# Reshaping an antibody against an Alistipes histidine kinase

The surface this antibody Fv covers on its target, a histidine kinase from Alistipes, consists of helices and adjoining loops. It offers a patch of alanines, histidines, prolines and aromatic rings, with charged side chains nearby. Every structure and binding outcome here is computed rather than measured.

Target sequence: MNGIKKIKQRLFRGYFRVRAHIHVRHWRGHGIHSPFMYGIVRNVFMKDRITGCDTTLYDALRSKRVGHRHAVKIQNLYTHCRLDSFTLIPNVGPPKPASGRNLCILLPDVTLETIAATAHRVSEDKGCMIILSPHRSARHWRFAQQIWQHYPCVSVDRRVMTIYFFNPKLPPQHYRI

Starting antibody: VH: QVQLQESGPGLVAPSQSLSITCTVSGFSLTRYGVNWVRQPPGKGLEWLGMINYKGNTDYNSALKSRLSISKDNSKSQVFLKMNSLHTDDTARYYCARATWGVMSYWGQGTTLTVSS VL: DIVLTQSPASLSASVGETVTITCRASGNVEFYLAWYQQKQGKSPQLLVYYASFLADGVPSRFSGSGSGTQYSLKINSLQPDDFGSYYCQHFSQTPFTFGGGTKLEIK

Co-folded model of the target and the binder:
């Protein structure tokens, strides 16, 4: 009985993974036509293991108790986008932005004020930002949704995290994947 | 480098209309919003309204019926129009680049005098 | 509309003193509050955003604090360049509003 239940769970996970892939390919149509976003779907969101040699960000995220699967996705995003550096933000004020192409990651414990100030700074620097666990409260979730209304960006809502690319070469687009 | 410059008529008679142009450089109006603020002589700052990067506008509640803000992204210009001028509209008028309501860069302002 | 009440409306101080300016909101503006400095004959300049974060180039002797409906701007060791007018401004929702201002004068 337990073996059959396990097999059914694996089949359902396979089905939802395939359905999510098909849905992302066809959903809204317009958003998935972006080569930038298509590359992220294929090389980041559809991967279950680290695909490059660099694990530095993964290790840093794991030391901050970020789950394995999330840390894999974030490391692969960092590698795929060829970012130069990363900053993890606890519940202190926002750091001065690093020079170059920085990935700023807001850990679940940060205050909403820190998220707001960081979004403002990273947007001015045309950088990239991730908010982890934006559904931790209604206020955090509403603020995460407001960012793309006030700051032109490509945003990706994955429920467990929201990702923002403030690069001015990217037309503003908002994805739910 | 970010710059904003207001230009307007200087002197206008009561009951007429005002048009002030904010010419911007060093940033794109498709990426940043602009807010309008005025300051009567010897008095404080008064927010007039905004236009965001998407072209959406909002206005001071007391002045809403007389105000219109628009932009031309290709000319890097934002326009403030105000109808039915009163002498109380005499002020220095500023435009400012904003992200949401945070006004990080301001023009030098242009003075409007409403006098009969 | 949210009304911001600044106090004091004016104050005189000497170089080297520490001053505090307050801003009270008629409704909860959370942390959506900014402070601006305006020197005589000049345009306003952003000092503080999101209640407590200094704009680039602002000296660390300036500090903002507060939450909800009560906010303050503190200036330690006043310098000659600090004299002028100070305004709080909320941006929690439109319409945005400014406080009435505080004029800081040399004693």
């Amino acid at each position: 009985m337990n073996g059959i239940k396990k097999i059914k769970q694996r089949l359902f996970r396979g089905y939802f993974r395939v359905r999510a892939h098909i849905h992302v390919r066809h959903w809204r149509g317009h958003g998935i036509h972006s080569p930038f976003m298509y590359g992220i779907v294929r090389n980041v969101f559809m991967k279950d293991r680290i695909t490059g040699c660099d694990t530095t960000l993964y290790d840093a995220l794991r030391s901050k108790r970020v789950g394995h699967r999330h840390a894999v996705k974030i490391q692969n995003l960092y590698t795929h986008c060829r970012l130069d550096s990363f900053t993890l933000i606890p519940n202190v004020g926002p750091p001065k932005p690093a020079s170059g192409r920085n990935l700023c990651i807001l850990l679940p414990d940060v205050t909403l004020e820190t998220i707001a100030a960081t979004a403002h700074r990273v947007s001015e620097d045309k950088g990239c930002m991730i908010i982890l666990s934006p559904h931790r409260s209604a206020r955090h979730w509403r603020f995460a949704q407001q960012i793309w209304q006030h700051y032109p960006c490509v945003s990706v809502d994955r429920r467990v995290m929201t990702i923002y690319f403030f690069n001015p070469k990217l037309p503003p687009q908002h994805y739910r994947i | 480098q970010v710059q904003l410059q207001e230009s307007g008529p200087g002197l206008v008679a009561p009951s007429q209309s005002l048009s002030i142009t904010c010419t911007v450089s060093g940033f794109s109006l498709t990426r940043y919003g602009v807010n309008w603020v005025r300051q009567p002589p010897g008095k404080g700052l008064e927010w007039l309204g905004m236009i965001n990067y998407k072209g959406n506008t909002d206005y001071n509640s007391a002045l809403k019926s007389r105000l219109s803000i628009s932009k031309d992204n290709s000319k890097s210009q934002v326009f403030l129009k105000m109808n039915s001028l009163h002498t109380d509209d005499t002020a220095r008028y500023y435009c400012a680049r904003a992200t949401w309501g945070v006004m990080s860069y301001w023009g030098q302002g242009t003075t409007l005098t409403v006098s009969s | 509309d949210i009304v911001l009440t600044q106090s004091p409306a004016s104050l005189s101080a000497s170089v080297g003193e520490t001053v505090t300016i307050t801003c009270r909101a008629s409704g909860n503006v959370e942390f959506y509050l900014a402070w601006y400095q305006q020197k005589q004959g000049k345009s306003p300049q952003l000092l503080v955003y999101y209640a407590s974060f200094l704009a680039d180039g602002v000296p660390s002797r300036f500090s903002g604090s507060g939450s909800g409906t009560q906010y303050s701007l503190k200036i330690n060791s006043l310098q000659p360049d600090d004299f002028g007018s100070y305004y709080c401004q909320h941006f929690s929702q439109t319409p945005f509003t400014f406080g009435g201002g505080t004029k800081l004068e040399i004693k």

HC and LC mark the antibody's heavy and light chains, and residues without either prefix belong to the target. Numbering runs sequentially along each chain. Each round starts from the parent sequence, the best design so far.

## LC Y49N + LC Y50E

LC Y49 rests against A117 and H120, while LC Y50 covers A116 and A117 and hydrogen-bonds to Y151. Does changing them to asparagine and glutamate help or hurt?

It hurts predicted binding badly. No reliable pose emerges, so the new contacts are unknown. Small or charged polar groups are probably poor substitutes for rings lying over alanines.

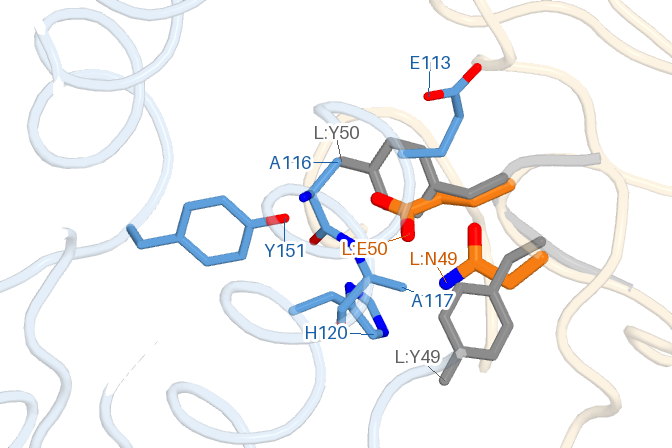
LC Y49N + LC Y50E, overlaid on the parent's pose near A116, A117, H120 and Y151, with old side chains gray, new ones orange and target residues blue. Dashes in these pictures mark polar contacts in a single prediction; the text goes by what most predictions agree on, which may be fewer bonds.

## HC R31Q + HC Y53F

HC R31 touches P152 and P168 and hydrogen-bonds to the backbone of P152 and F166. HC Y53 meets H150 and P152 and bonds to the W148 backbone. What follows from substituting glutamine and phenylalanine?

Predicted binding becomes stronger, and both changes enter the parent sequence. The backbone bonds disappear, but HC Q31 keeps both prolines and HC F53 adds Y151. Elsewhere, HC Y32 bonds to K126 and LC E30 pairs with R142, while LC Y50 loses its bond to Y151. Packing may matter more here than backbone bonds, though neither change can be credited alone.

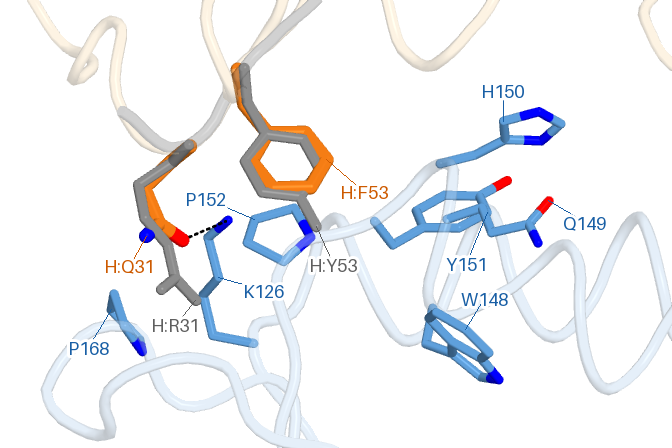
HC R31Q + HC Y53F beside W148, H150, Y151, P152 and P168.

## LC Y49H + LC D56W

The framework residue LC Y49 lies on A117 and H120, and LC D56 forms a salt bridge with R121. True or false: histidine and tryptophan here would favor binding?

False; the pair is predicted to disfavor it. LC H49 keeps both neighbors, but LC W56 finds no lasting partner. LC E30 also loses R142, and LC Y32 loses F143. The missing salt bridges plausibly contribute.

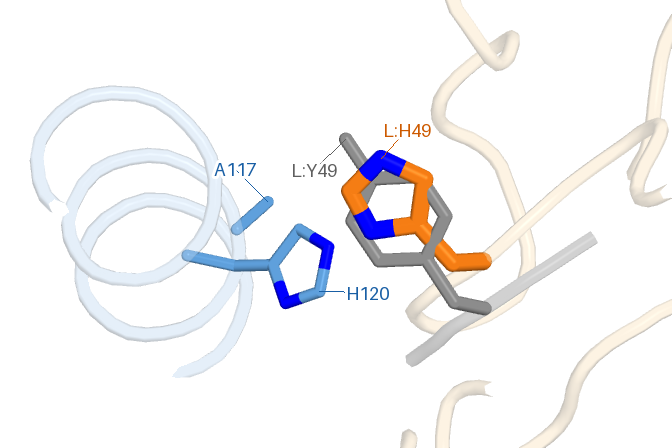
LC Y49H beside A117 and H120.

## HC Y32F + HC T99D

HC Y32 hydrogen-bonds to K126, and HC T99, in CDR-H3, leans on Y151. Should you worry about introducing phenylalanine and aspartate?

Yes, binding is predicted to worsen sharply. HC F32 has no stable contact, and HC Q31 loses P152. HC D99 touches Y151 and bonds to H120 but sits near the negative E124. Charge repulsion and the missing hydroxyl are both likely costs.

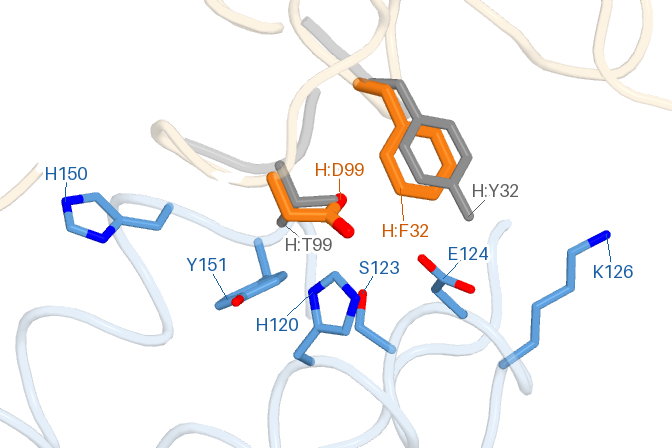
HC Y32F + HC T99D near H120, E124, K126 and Y151.

## LC V29I

LC V29, in CDR-L1, makes no lasting contact with the target. If you order the isoleucine variant, should you expect better or worse binding?

Neither; the prediction is about the same, and valine stays. LC I29 also lacks a target partner, which may explain the indifference.

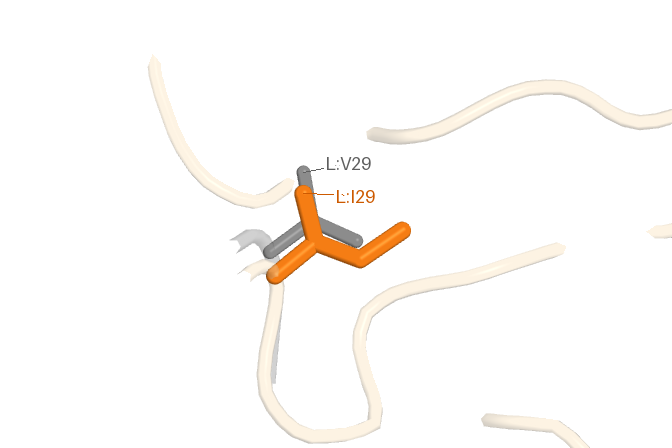
LC V29I, with no target residue close enough to draw.

## HC V102T + LC F31L

HC V102 touches H120, and LC F31 spans L112, E113 and A116. Do threonine and leucine help or hurt?

They hurt greatly in the prediction, leaving no trustworthy pose to inspect. Adding polarity at one packing site while removing a broad ring at another may undermine the fit along this helix.

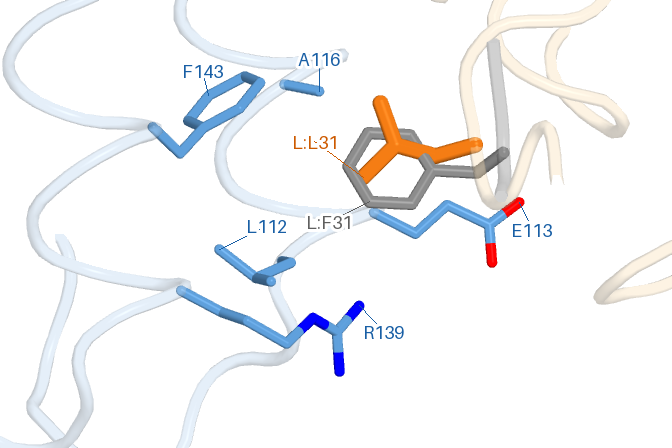
LC F31L near L112, E113, A116 and F143.

## HC R97E

HC R97, in CDR-H3, forms a salt bridge with E124. What consequence does glutamate have?

Computed binding becomes much weaker. HC E97 holds no steady contact. Because this change comes alone, it gives good reason to infer that E124 favors a positive partner here.

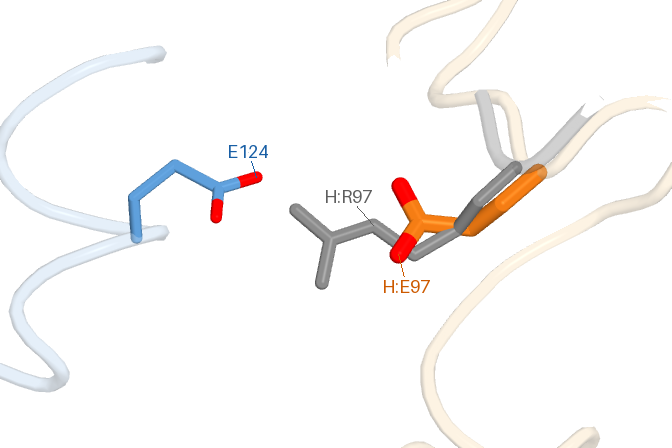
HC R97E beside E124.

## HC T99S

HC T99 sits against Y151. Is it true or false that serine, one methyl group smaller, would favor binding?

True, according to the prediction, and serine joins the parent sequence. HC S99 still touches Y151, so the contacts do not explain the gain. Perhaps the unbranched side chain fits more easily.

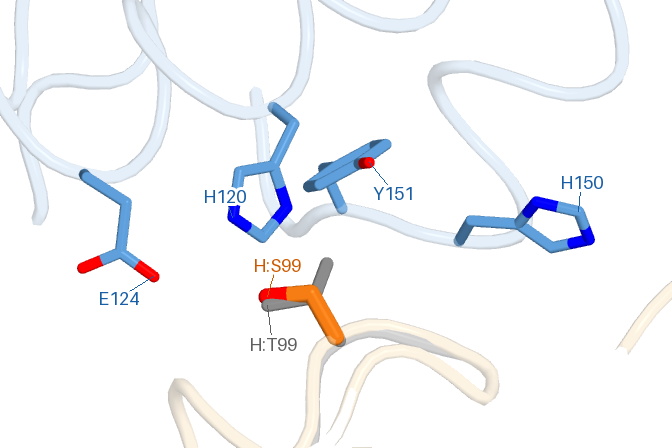
HC T99S among H120, E124, H150 and Y151.

## HC S99Y + LC Y50L

HC S99 meets Y151, while LC Y50 covers A116 and A117. Is there reason to fear tyrosine and leucine in their places?

Yes, modelled binding falls steeply. HC Y99 reaches H120, S123, E124 and Y151 and hydrogen-bonds to S123 and K126. LC L50 retains both alanines, but LC Y49 loses A117. Crowding at HC 99 or the missing ring at LC 50 may outweigh the added contacts.

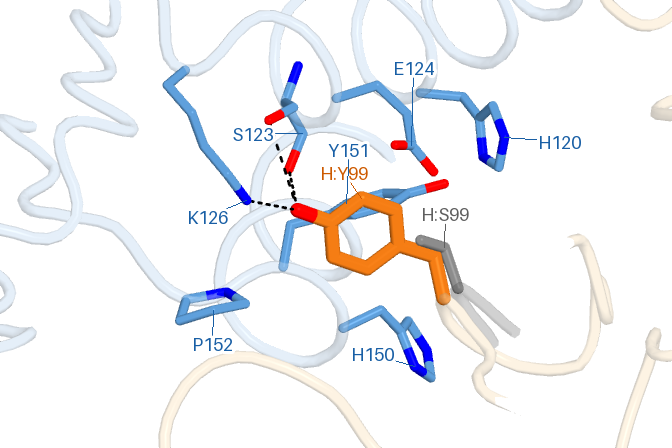
HC S99Y near H120, S123, E124, K126 and Y151.

## HC S99G

Glycine removes the side chain that HC S99 sets against Y151. Would this variant be a better or worse one to order?

Worse; predicted binding drops. HC G99 only grazes Y151 and may loosen the loop. With serine ahead of both threonine and glycine, the site seems to prefer a small side chain that still reaches its neighbor.

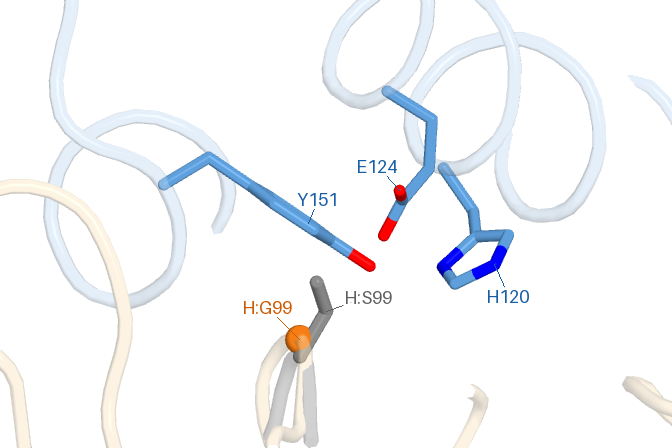
HC S99G near H120, E124 and Y151.

## HC Q31M + HC Y32D

In CDR-H1, HC Q31 touches P152 and P168, and HC Y32 now lies against E124, hydrogen-bonding to it and K126. Do methionine and aspartate help or hurt?

They hurt computed binding severely. HC M31 keeps the prolines, HC D32 forms a salt bridge with K126, and HC S99 gains a bond to E124. These additions may not repay the loss of tyrosine's packing and hydrogen bonds.

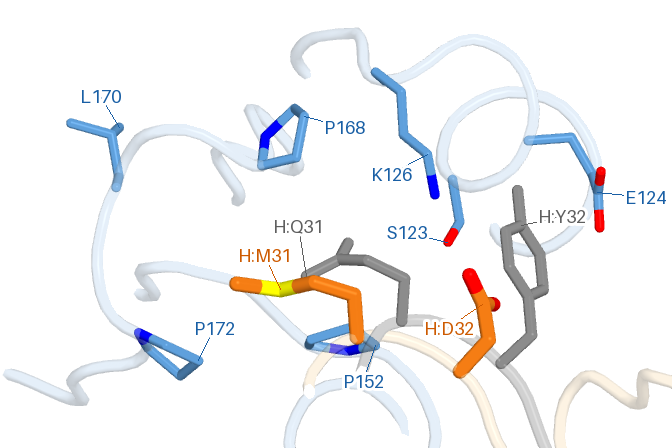
HC Q31M + HC Y32D near E124, K126, P152 and P168.

## HC Y32K + LC F53V

HC Y32 engages E124 and K126, while LC F53 lies across E113, T114 and A117. What do lysine and valine do to binding?

It is predicted to become far weaker. HC K32 pairs with E124 and LC S52 bonds to E113, but LC V53 scarcely reaches A117, and LC Y49 loses it. Reduced helix coverage is one likely cost. Tyrosine may also suit the oppositely charged E124 and K126 better than either charge does.

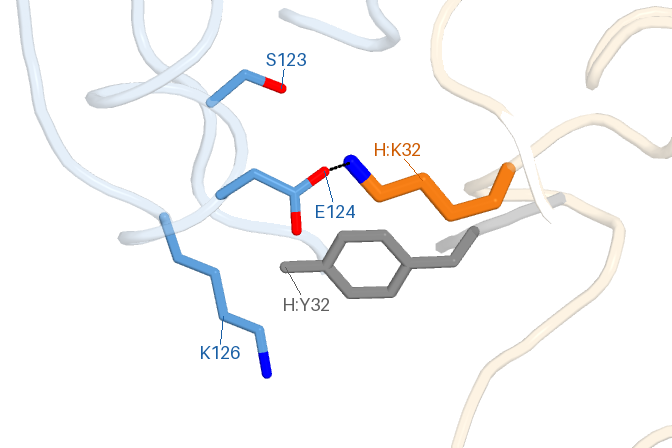
HC Y32K beside S123, E124 and K126.

## LC Y32W

LC Y32 rests on F143 and hydrogen-bonds to Q146. True or false: the larger tryptophan would favor binding?

False; predicted binding weakens. LC W32 keeps F143 but loses the bond to Q146. Either that loss or the extra bulk could be responsible.

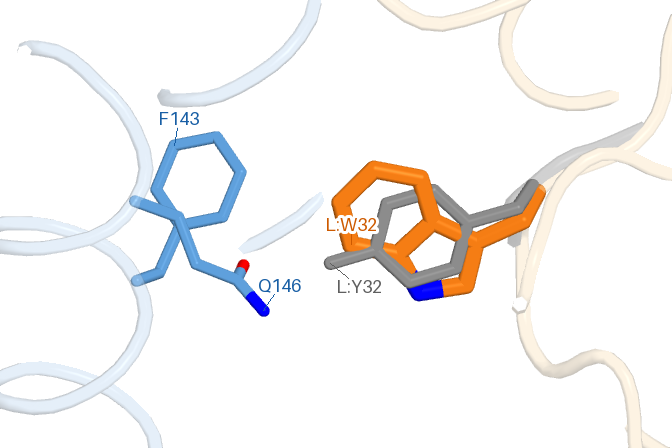
LC Y32W beside F143 and Q146.

## HC F53Y + LC Y32F

HC F53 contacts H150, Y151 and P152, while LC Y32 engages F143 and Q146. Should adding a hydroxyl to the first and removing it from the second concern you?

No, modelled binding seems undisturbed, and the parent sequence stays. HC Y53 trades Y151 for the W148 backbone bond, LC F32 keeps only F143, and HC W100 gains contact with F143, Q146 and Y151. The Q146 bond looks dispensable, pointing to bulk as the problem with LC Y32W, although compensation is possible.

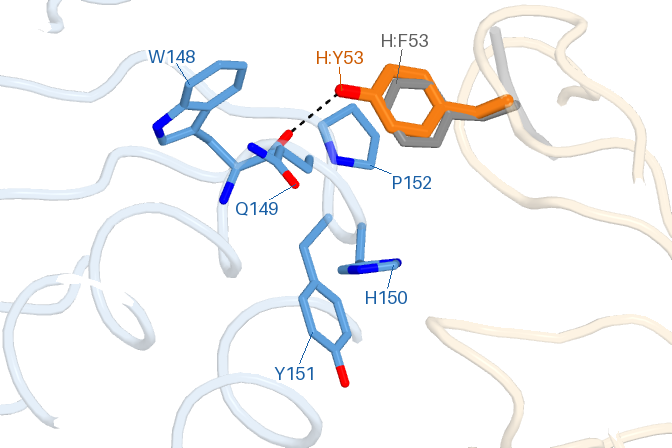
HC F53Y near W148, H150, Y151 and P152.

## HC V102I + LC E30D

HC V102 touches H120, and LC E30 forms a salt bridge with R139. If you order isoleucine and aspartate here, is binding likely to be better or worse?

Better; predicted binding improves, and both changes enter the parent sequence. HC I102 and LC D30 keep the same partners, leaving the gain unexplained by contacts. Fuller packing or a shorter, less flexible acidic side chain could contribute.

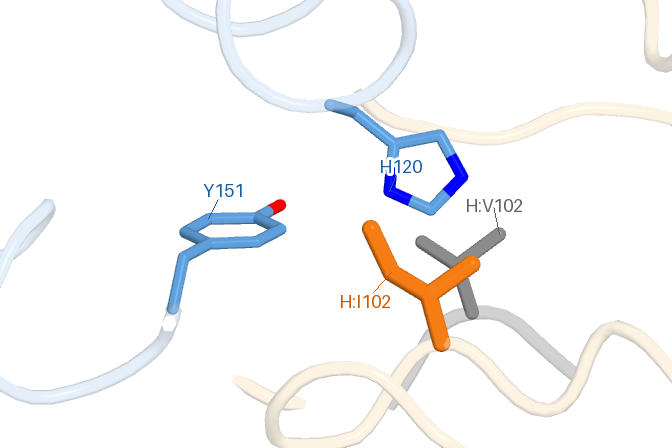
HC V102I beside H120 and Y151.

## HC F53Y + LC V29I

HC F53 now spans Q149 through P152, while LC V29 has no steady partner. Do tyrosine and isoleucine help or hurt?

Neither; computed binding is about the same, so the parent sequence stands. HC Y53 touches H150 and P152 and bonds to the W148 backbone, LC I29 remains unengaged, and LC Y32 loses its Q146 bond. Since LC V29I alone is also neutral, HC 53 appears to accept either ring.

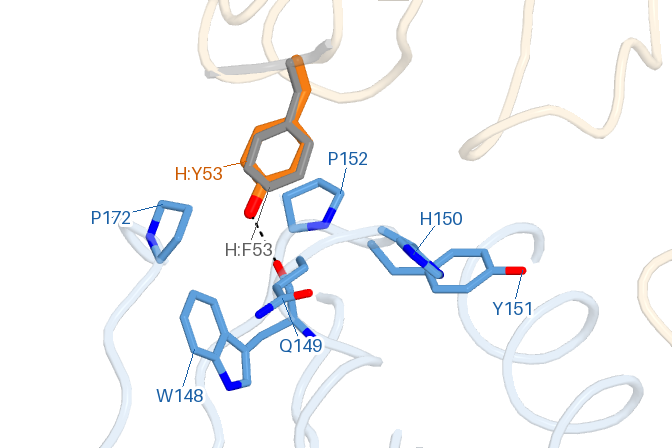
HC F53Y beside W148, Q149, H150, Y151 and P152.

## The resulting design and what the target wants

The best design carries HC R31Q + HC Y53F + HC T99S + HC V102I + LC E30D. It is predicted to bind far better than the starting antibody, through a confidently modelled interface.

Its sequence: VH: QVQLQESGPGLVAPSQSLSITCTVSGFSLTQYGVNWVRQPPGKGLEWLGMINFKGNTDYNSALKSRLSISKDNSKSQVFLKMNSLHTDDTARYYCARASWGIMSYWGQGTTLTVSS VL: DIVLTQSPASLSASVGETVTITCRASGNVDFYLAWYQQKQGKSPQLLVYYASFLADGVPSRFSGSGSGTQYSLKINSLQPDDFGSYYCQHFSQTPFTFGGGTKLEIK

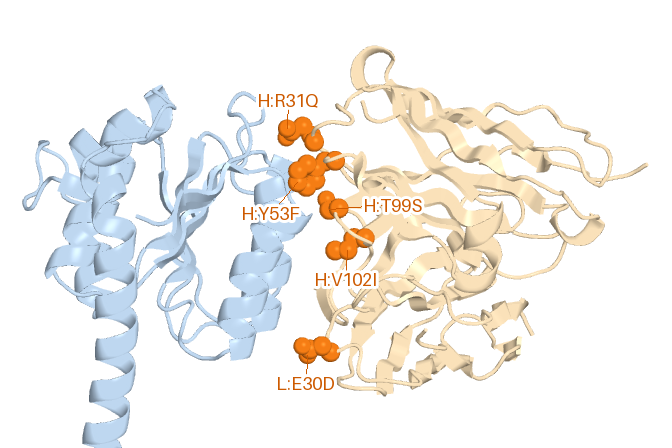
The whole complex, with the target pale blue, the antibody pale orange and side chains that differ from the start as orange spheres.

The predictions favor aromatic rings at LC 31, 49, 50 and 53 over the helix bearing A116 and A117, although that evidence comes from paired changes. They also favor tyrosine or phenylalanine at LC 32 against F143 and at HC 53 against H150 and P152. In the preferred model, HC Q31 covers P152 and P168, HC W100 meets H150, and the nonpolar HC I102 meets H120.

Around the charged residues, the predictions favor arginine at HC 97 for E124, an acid at LC 30 for R139, and tyrosine at HC 32 beside E124 and K126. Serine fares best at HC 99, against Y151. They disfavor charge reversal at HC 97, glycine at HC 99 and tryptophan at LC 32, along with combinations that strip rings from the helix, put a charge at HC 32, or bring an acid or a bulky ring to HC 99.